Scientist: The target is a CP12 domain-containing protein from Cyanobacteriota: MGWFSKPKIENELGQYLPDSDAQPCTESEEIGARNRSQAQKKCEKTAEEYGGTDAQVSPTDRAGRWDCKFKVWR

The starting antibody Fv, numbered sequentially along each chain, is: VH: QVQLKESGPGILQPSQTLSLTCSFSGFSSSSFGGGISWIRQPSGKGLEWLAHIYFDDDKDYNPSLKSRLKISKDTSNNQVFLKITSVDTADTATYYCVQTRVFYWGQGTSVTVSS VL: DIVLTQSPGSLAVSLGQRATISCRASESLLFDKYNFLHWYQQKPGQPPKLLIYRASNRASGIPDRFSGSGSRTDFTLTINPVEADDVATYYCQQDPDDPDTFGAGTKLEIK

Predicted starting complex, target first:
């Protein structure tokens, strides 16, 4: 048995991350939704499609348009 | 110019299915966040949101009515449809279709459910 | 569901005076820096007409005598001065969460 038996670091989706020096990058995408709760759901779905986490929405000055931000490790 | 126009049966009987059509023009179906809501108002009473359909075919329903509601669209003909099953007199109202991103309301169509 | 409580249910105001209509939300409507509360005017036989969006922004074509204020749970529509054309029912609406909900309305009359 080696002196380190700890597993590699995994994200919430069971994916092994790159080496520990990988950094999160914030991705940003404008999305359309009727309200905040729907915008948040769509932003979370968009983040999942990119393998990202920490989806957050901010309203814009235009009704129905939202700024979707999430983190992707690169 | 944005226009929305509702049409429906006017009068129907309890237990029937209410079918409503919203015909629209003057705005792009490709707009993010775009879509059509249905909102109803019983005579002399307040407003109740029923359902929304996005132009990408996503759908939202009022949870208290969801089991009775079906929203759909025909984008090639600029129409949105709402069905309400098993109607009763409580469904008597003016029904509006609304483009919610720009807050445009149709003129409404009156529906009476009578015995 | 977010409950919106409007007060008063009806209001009689003399021409040229100020009308004040309150809307209280059961949960905060503030998200980021925006309050998701809208005001509508509805005259008999007509659809609702947007007056104020996001608490304080006048919709296009709405005269300056209509103003909105408030934040989080407490919101106010002010009509000053009241004109004869303002006889209508006024509704507040929230849309940050599903389902969209409306206040019960405030009927404005001229006394």
């Amino acid at each position: 048995m080696g002196w380190f038996s700890k597993p590699k670091i995994e994200n919430e989706l069971g994916q092994y991350l790159p080496d520990s020096d990988a950094q999160p990058c914030t991705e940003s995408e404008e999305i359309g939704a009727r309200n905040r709760s729907q915008a948040q759901k769509k932003c979370e779905k968009t983040a999942e499609e990119y393998g990202g986490t920490d989806a957050q929405v901010s309203p814009t000055d235009r009704a129905g348009r939202w700024d979707c931000k999430f983190k992707v490790w690169r | 110019q944005v226009q929305l126009k509702e049409s429906g049966p006017g009068i129907l009987q309890p237990s029937q299915t209410l079918s409503l059509t919203c015909s629209f023009s003057g705005f792009s179906s490709s707009s993010f966040g775009g879509g059509i809501s249905w909102i109803r108002q019983p005579s002399g009473k307040g407003l109740e949101w029923l359902a929304h359909i996005y132009f990408d075919d996503d759908k939202d329903y009022n949870p208290s009515l969801k089991s009775r509601l079906k929203i759909s669209k025909d984008t090639s003909n600029n129409q949105v449809f709402l069905k309400i099953t098993s109607v009763d007199t409580a469904d008597t109202a003016t029904y509006y279709c609304v483009q919610t991103r720009v807050f445009y309301w149709g003129q409404g169509t009156s529906v009476t459910v009578s015995s | 569901d977010i409950v919106l409580t409007q007060s008063p249910g009806s209001l009689a105001v003399s021409l040229g005076q100020r009308a004040t209509i309150s809307c209280r939300a059961s949960e905060s409507l503030l998200f980021d820096k925006y309050n998701f509360l809208h005001w509508y005017q509805q005259k008999p036989g007509q659809p609702p007409k947007l007056l104020i969006y996001r608490a304080s922004n006048r919709a296009s074509g709405i005269p300056d005598r209509f103003s909105g204020s408030g934040s989080r749970t407490d919101f106010t529509l002010t009509i000053n001065p009241v004109e004869a054309d303002d006889v209508a029912t006024y509704y507040c609406q929230q849309d940050p969460d599903d389902p969209d909900t409306f206040g019960a309305g405030t009927k404005l009359e001229i006394k």

Colleague: All the structures and binding effects here are computed, not measured.

Scientist: If the starting design acquires heavy F32Q + H52E, which direction does binding move?

Colleague: Downward, the prediction says. Heavy F32 originally rests against target I31 and G32, and heavy H52 against target R34. The mutant has no reliable pose, so its contacts cannot explain the decline. The starting design remains the parent sequence.

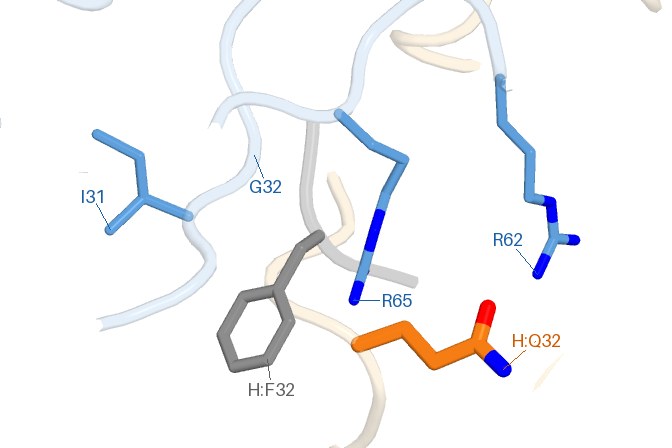
Heavy F32Q near target I31, G32, R62 and R65, with the old side chain gray, the new one orange and target residues blue. These views use one predicted model apiece and draw its polar contacts as dashes; the discussion ignores those that don't recur across predictions.

Scientist: How does predicted affinity change with heavy G33R + D58Y?

Colleague: It falls. Heavy G33 only grazes target G32, A33 and G64, as heavy D58 does target K42. Arginine may crowd the space around the glycine, but the mutant's placement is uncertain, and either substitution could be responsible.

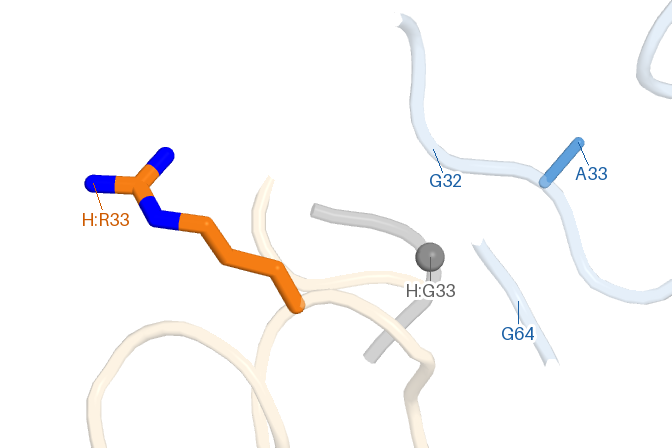
Heavy G33R, laid onto the parent's pose, beside target G32, A33 and G64.

Scientist: Is heavy D60S + R101L likely to hurt the interaction?

Colleague: No, it is predicted to help. Heavy R101, in CDR-H3, sits near target R62 and R65. Leucine removes that meeting of positive charges and lightly touches target A63 and G64. Serine at heavy 60 gives up a salt bridge to target R34 and a hydrogen bond to target Q38. Elsewhere, heavy F32 gains packing with target R65, heavy Y54 with target Q38, and heavy D56 forms a salt bridge to target K42. Relief of repulsion plausibly outweighs the lost bonds. Both substitutions enter the parent sequence.

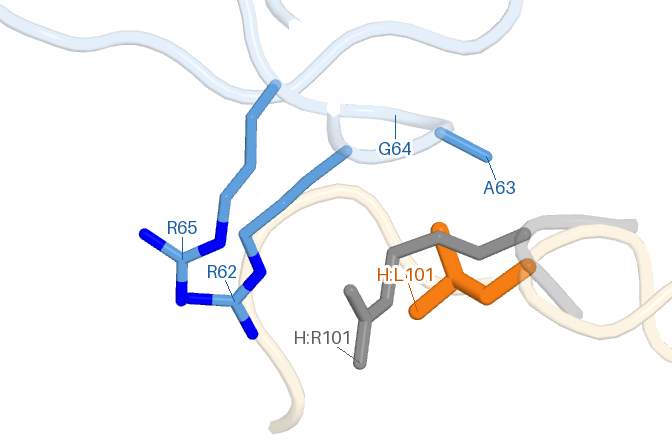
Heavy R101L beside target R62, A63, G64 and R65.

Scientist: Would the antibody bind better or worse after heavy S37T + light Y34N?

Colleague: Worse, as modelled. Heavy S37 just brushes target R34, whereas light Y34 lies against target P59 and T60 and hydrogen-bonds to target D61. Asparagine may be too small to cover that loop, though there is no dependable pose to confirm it.

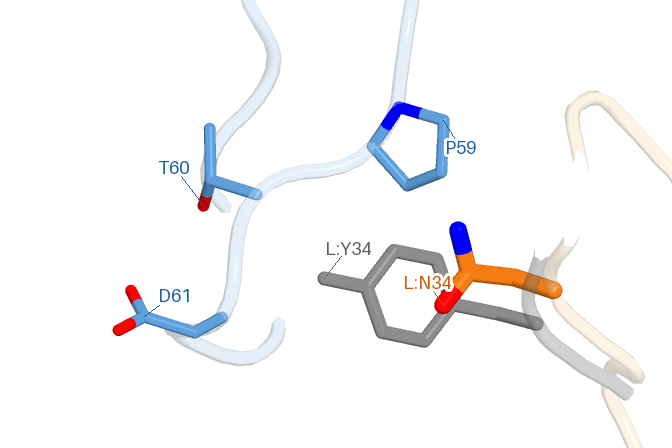
Light Y34N with target P59, T60 and D61.

Scientist: How would binding shift with heavy F103Y + light D32Q?

Colleague: It is not expected to shift. Tyrosine at heavy 103 turns a faint contact with target A63 into packing. Glutamine at light 32 trades contact with target P59 for packing and a hydrogen bond with target S58. With no net advantage, the parent sequence stays.

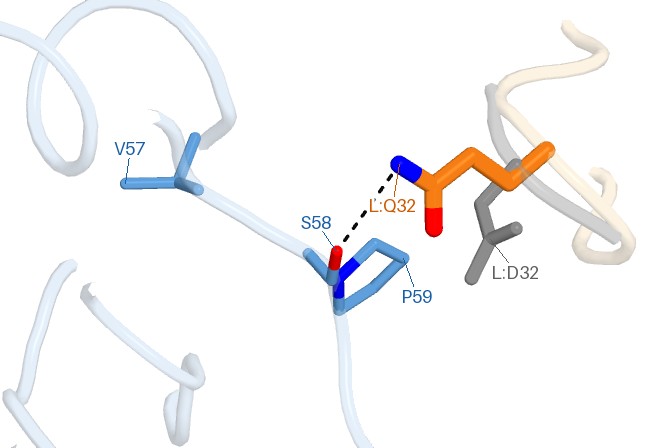
Light D32Q next to target V57, S58 and P59.

Scientist: How would you describe the impact of heavy F103G + light F31E?

Colleague: Negative, by prediction. Heavy F103 hardly reaches target A63, but light F31 nestles against target R36, V57, P59 and W66. A carboxylate may suit that largely nonpolar patch poorly, and glycine may loosen CDR-H3. Both are guesses, since the mutant cannot be placed confidently.

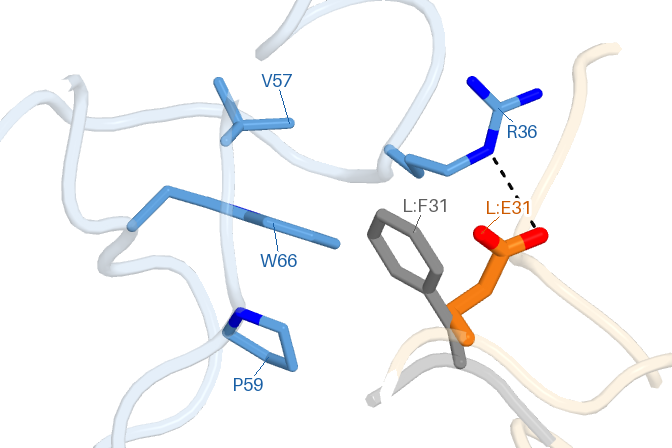
Light F31E among target R36, V57, P59 and W66.

Scientist: Suppose the parent sequence acquires heavy F103H + light Y34F. Where does binding go?

Colleague: Probably nowhere; the prediction is flat. Histidine at heavy 103 makes no lasting target contact. Phenylalanine at light 34 loses the hydrogen bond but packs against target P59, T60 and D61, suggesting that the ring matters more than the hydroxyl. Neither substitution is kept.

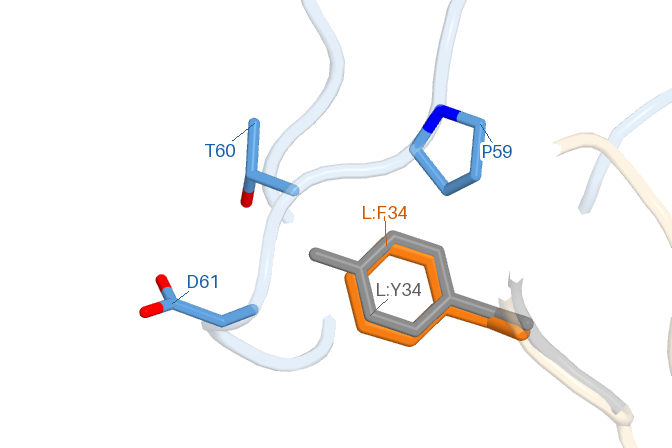
Light Y34F alongside target P59, T60 and D61.

Scientist: Describe the change in predicted affinity from heavy D56Y + light F31L.

Colleague: It falls sharply. Tyrosine cannot preserve heavy D56's salt bridge to target K42, and leucine offers less surface than light F31 to target R36, V57, P59 and W66. No trustworthy pose emerges, and this pair alone cannot show which change matters.

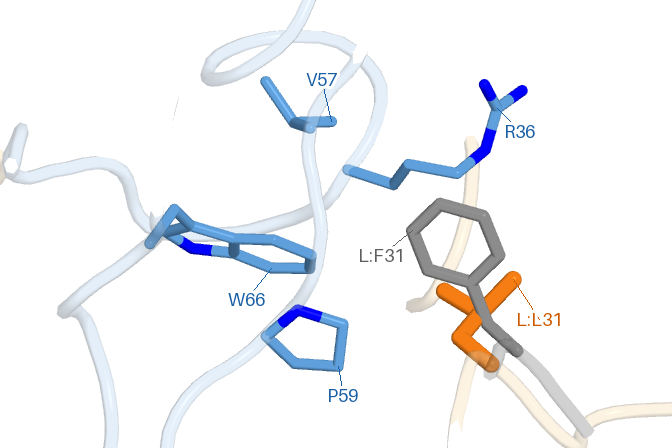
Light F31L with target R36, V57, P59 and W66.

Scientist: Is light F31Q + F36A likely to hurt the interaction?

Colleague: Yes, it is predicted to. Both CDR-L1 phenylalanines contact target P59 and W66, with light F31 also reaching target R36 and V57. A polar amide and a methyl group presumably cover these hydrophobic surfaces less well, although the new arrangement is unresolved.

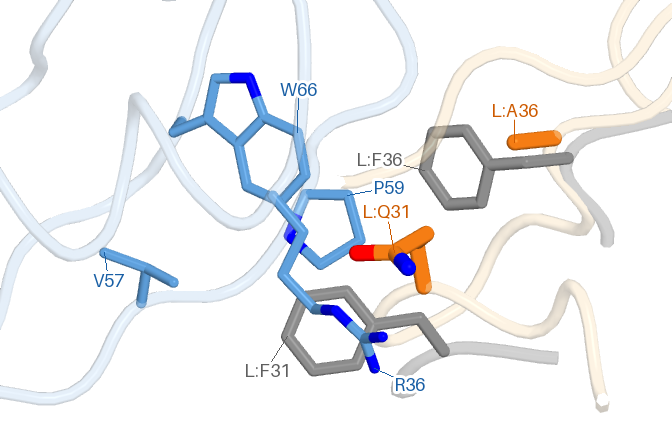
Light F31Q + F36A, laid onto the parent's pose, near target R36, V57, P59 and W66.

Scientist: Would binding be better or worse after heavy H52D + light F31L?

Colleague: Far better, as computed. Heavy H52 simply packs against target R34, while aspartate forms a salt bridge with it and a hydrogen bond to target Q38. Heavy Y54 loses its packing with target R34 but gains a hydrogen bond to target Q38 and packing with target K42, and heavy D58 pairs with target K45. Leucine at light 31 retains only the target R36 contact. Both substitutions join the parent sequence.

The new polar network is the likelier source of the gain, though it is not isolated. The earlier heavy H52E also supplies an acid, so its extra length or its partner substitution may explain that decline. Light F31L is evidently tolerable here, which casts suspicion on its earlier partner, heavy D56Y.

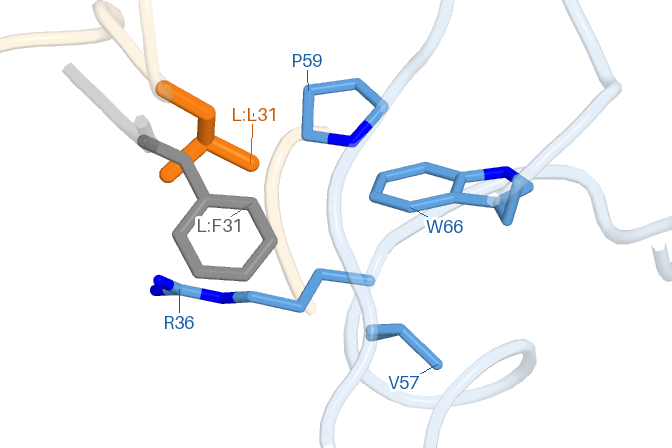
Light F31L beside target R36, V57, P59 and W66.

Scientist: How would binding shift if the antibody took on heavy Y54V + light D97E?

Colleague: It is expected to weaken greatly. Heavy Y54 packs against target A33, Q38 and K42 and hydrogen-bonds to target Q38 and the target R34 backbone. Valine, short and lacking a hydroxyl, merely grazes target Q38. Glutamate at light 97 keeps the salt bridge to target R36 but loses the hydrogen bonds to target S37. Either loss could be costly.

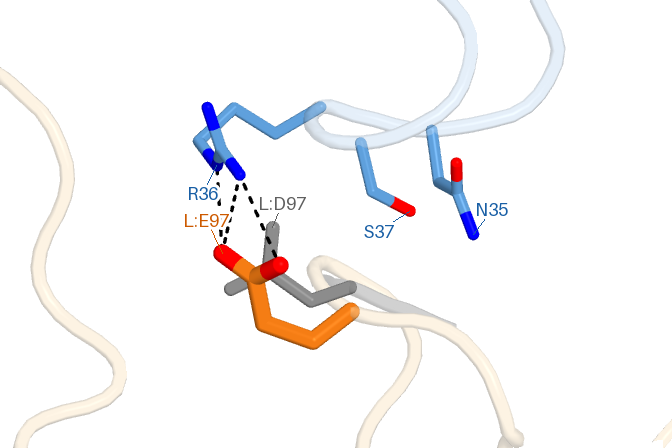
Light D97E near target N35, R36 and S37.

Scientist: What impact does heavy S60G + light D98G have on binding?

Colleague: A strongly negative one is predicted. Light D98 forms a salt bridge with target R34 and hydrogen bonds with target N35, S37 and Q38. Heavy S60 touches target Q38 and hydrogen-bonds to target K41. Glycines remove the side chains and add flexibility, probably unravelling this network, but the mutant's pose is uncertain.

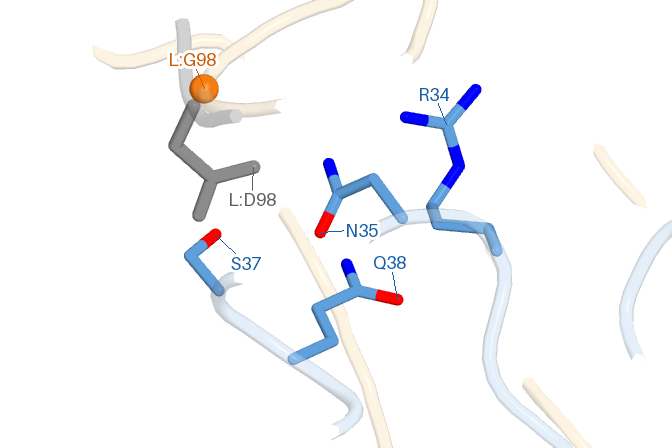
Light D98G with target R34, N35, S37 and Q38.

Scientist: If the parent sequence acquires heavy Y54L + D58K, which way does binding move?

Colleague: Steeply downward in the prediction. Leucine at heavy 54 keeps only faint contact with target R34 and Q38. Heavy D58 has salt bridges to target K42 and K45, whereas lysine puts a positive charge beside the latter. The pose shifts, plausibly from lost packing and repulsion together.

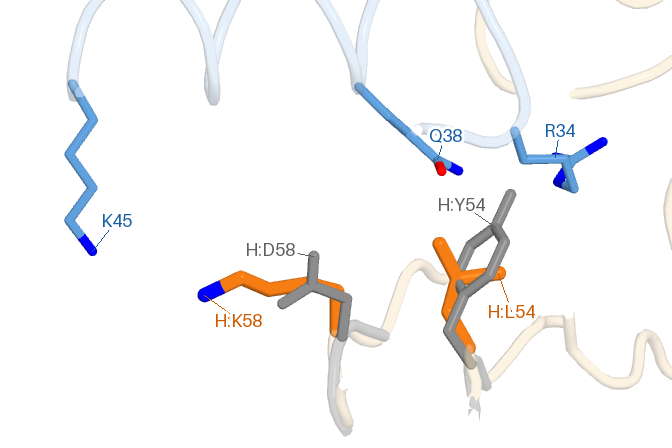
Heavy Y54L + D58K near target R34, Q38 and K45, with the parent laid onto the new pose.

Scientist: What happens to predicted affinity with light F36G + Y53F?

Colleague: It drops a long way. Glycine at light 36 gives up the packing against target P59 and W66. Phenylalanine at framework position light 53 extends contact from target A63 to target D61 and R62, while heavy F32 loses target E30, G32 and R65. The missing aromatic packing seems the likelier cause.

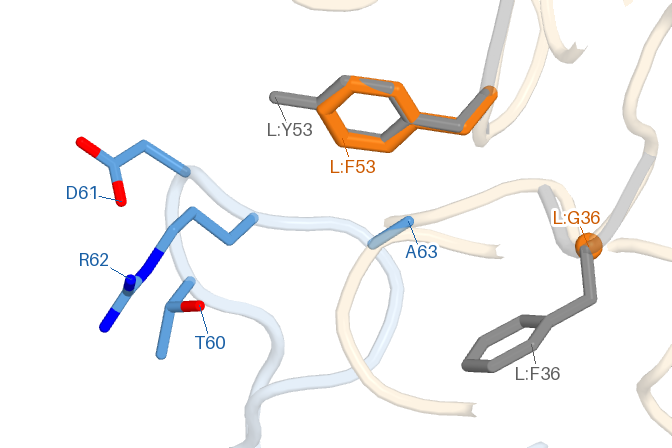
Light Y53F + F36G with target T60, D61, R62 and A63, the parent laid onto the new pose.

Scientist: Is heavy D58Y + V102R likely to hurt the interaction?

Colleague: No, it is expected to help. Tyrosine at heavy 58 exchanges the salt bridges for packing against target Q38, K41 and K42, whose methylene groups can support a ring. Heavy V102 has no steady target contact, while arginine packs against target R34 despite their like charges. The antibody's acids around that residue may offset the repulsion. Hydrogen bonds to target K41 also disappear, so the contacts explain the gain only partly. Both substitutions are carried forward.

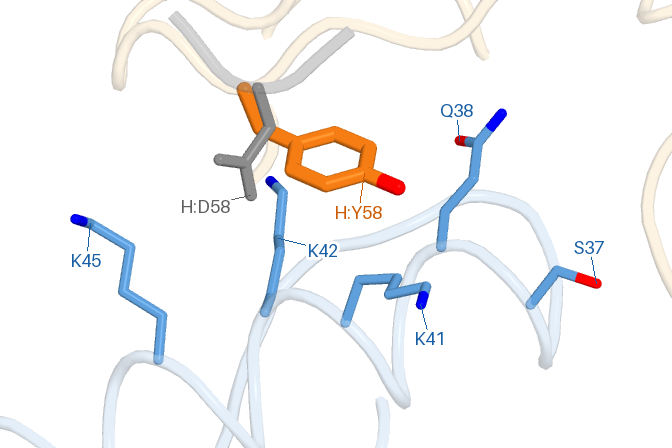
Heavy D58Y beside target S37, Q38, K41, K42 and K45.

Scientist: Would the antibody bind better or worse after heavy Y54L + Y58K?

Colleague: Worse, according to the prediction. Both tyrosines lie against the target helix bearing Q38 and K42. Leucine only skims target G32 and K42, and lysine scarcely meets target K42 and K45. Light D98 also loses its hold on target Q38. This helix appears to favor the rings over these replacements.

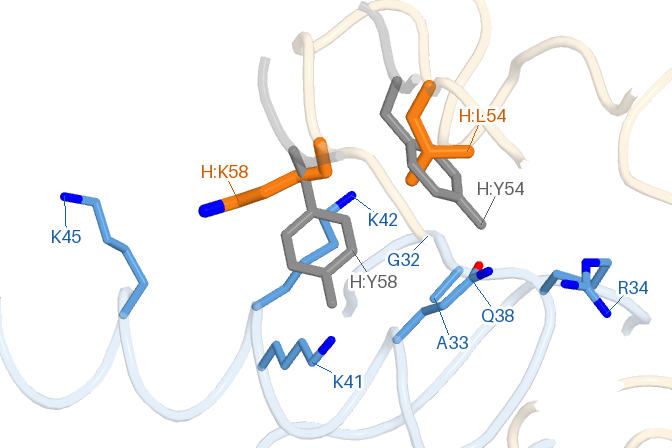
Heavy Y54L + Y58K with target G32, A33, R34, Q38, K41, K42 and K45.

Scientist: How would binding shift with heavy F32W + D56E?

Colleague: No real shift is predicted. Glutamate at heavy 56 preserves the salt bridge to target K42. Heavy F32 packs against target E30, I31, G32 and R65, whereas tryptophan only brushes the last. The contacts do not explain why that loss costs so little. The parent sequence stays.

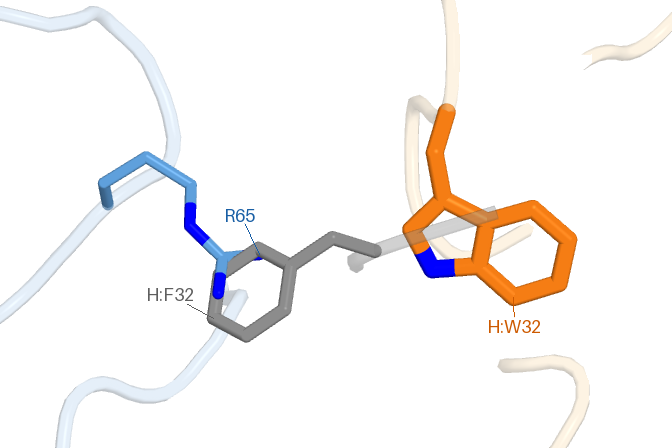
Heavy F32W near target R65, with the parent laid onto the new pose.

Scientist: How would you describe the impact of heavy D56Y + light F36Y?

Colleague: Strongly negative, as modelled. Heavy 56 loses the charge that pairs with target K42, and light 36 gains a hydroxyl on the ring that meets target W66. There is no reliable pose. Both mutants containing heavy D56Y fare very badly, suggesting that the acid matters, although neither isolates it.

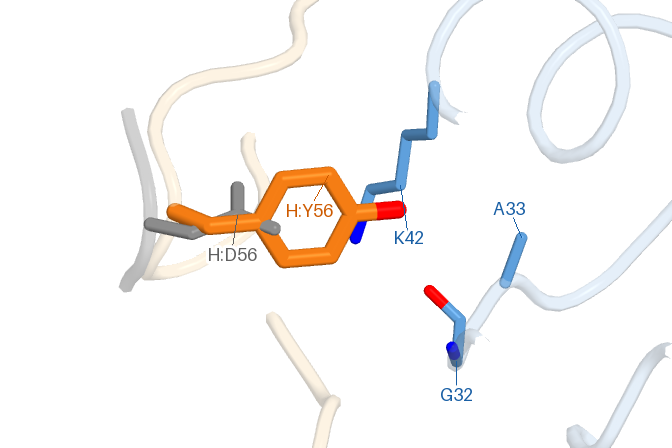
Heavy D56Y, laid onto the parent's pose, near target G32, A33 and K42.

Scientist: Which design is best overall?

Colleague: The one with heavy H52D + D58Y + D60S + R101L + V102R and light F31L. It has a confidently modelled interface and is predicted to bind far better than the start.

Its sequence is: VH: QVQLKESGPGILQPSQTLSLTCSFSGFSSSSFGGGISWIRQPSGKGLEWLADIYFDDYKSYNPSLKSRLKISKDTSNNQVFLKITSVDTADTATYYCVQTLRFYWGQGTSVTVSS VL: DIVLTQSPGSLAVSLGQRATISCRASESLLLDKYNFLHWYQQKPGQPPKLLIYRASNRASGIPDRFSGSGSRTDFTLTINPVEADDVATYYCQQDPDDPDTFGAGTKLEIK

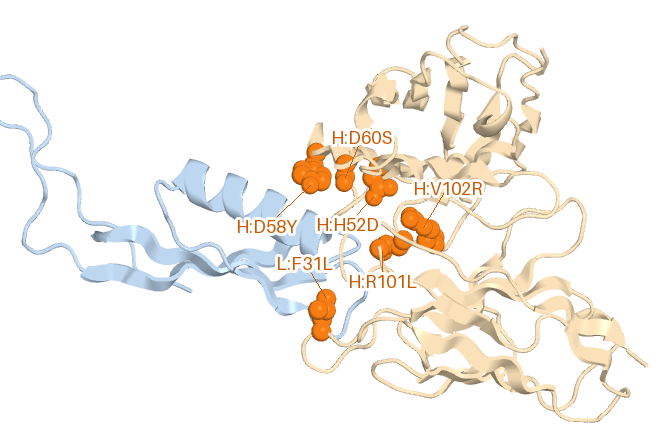
The final complex, with the target pale blue, the antibody pale orange and side chains that differ from the start as orange spheres.

Scientist: What does this target want from a binder?

Colleague: The predictions favor acids placed against particular basic residues: heavy D52 and light D95, D98 and D100 around target R34, light D97 at target R36, and aspartate or glutamate at heavy 56 for target K42. They also favor tyrosines at heavy 54 and 58 along the target helix, a ring at light 34 over target P59 to D61, and light F36 against target W66. Leucine serves at light 31 and heavy 101, and serine at heavy 60.

They discourage shrinking heavy Y54 or light F36, stripping the acid from heavy 56 or light 98, and making light 31 polar. Positive charge looks unfavorable at heavy 58 and 101, yet is accommodated at heavy 102, so its effect seems to depend on its neighbors. Since every mutant pairs two substitutions, each of these preferences remains an inference.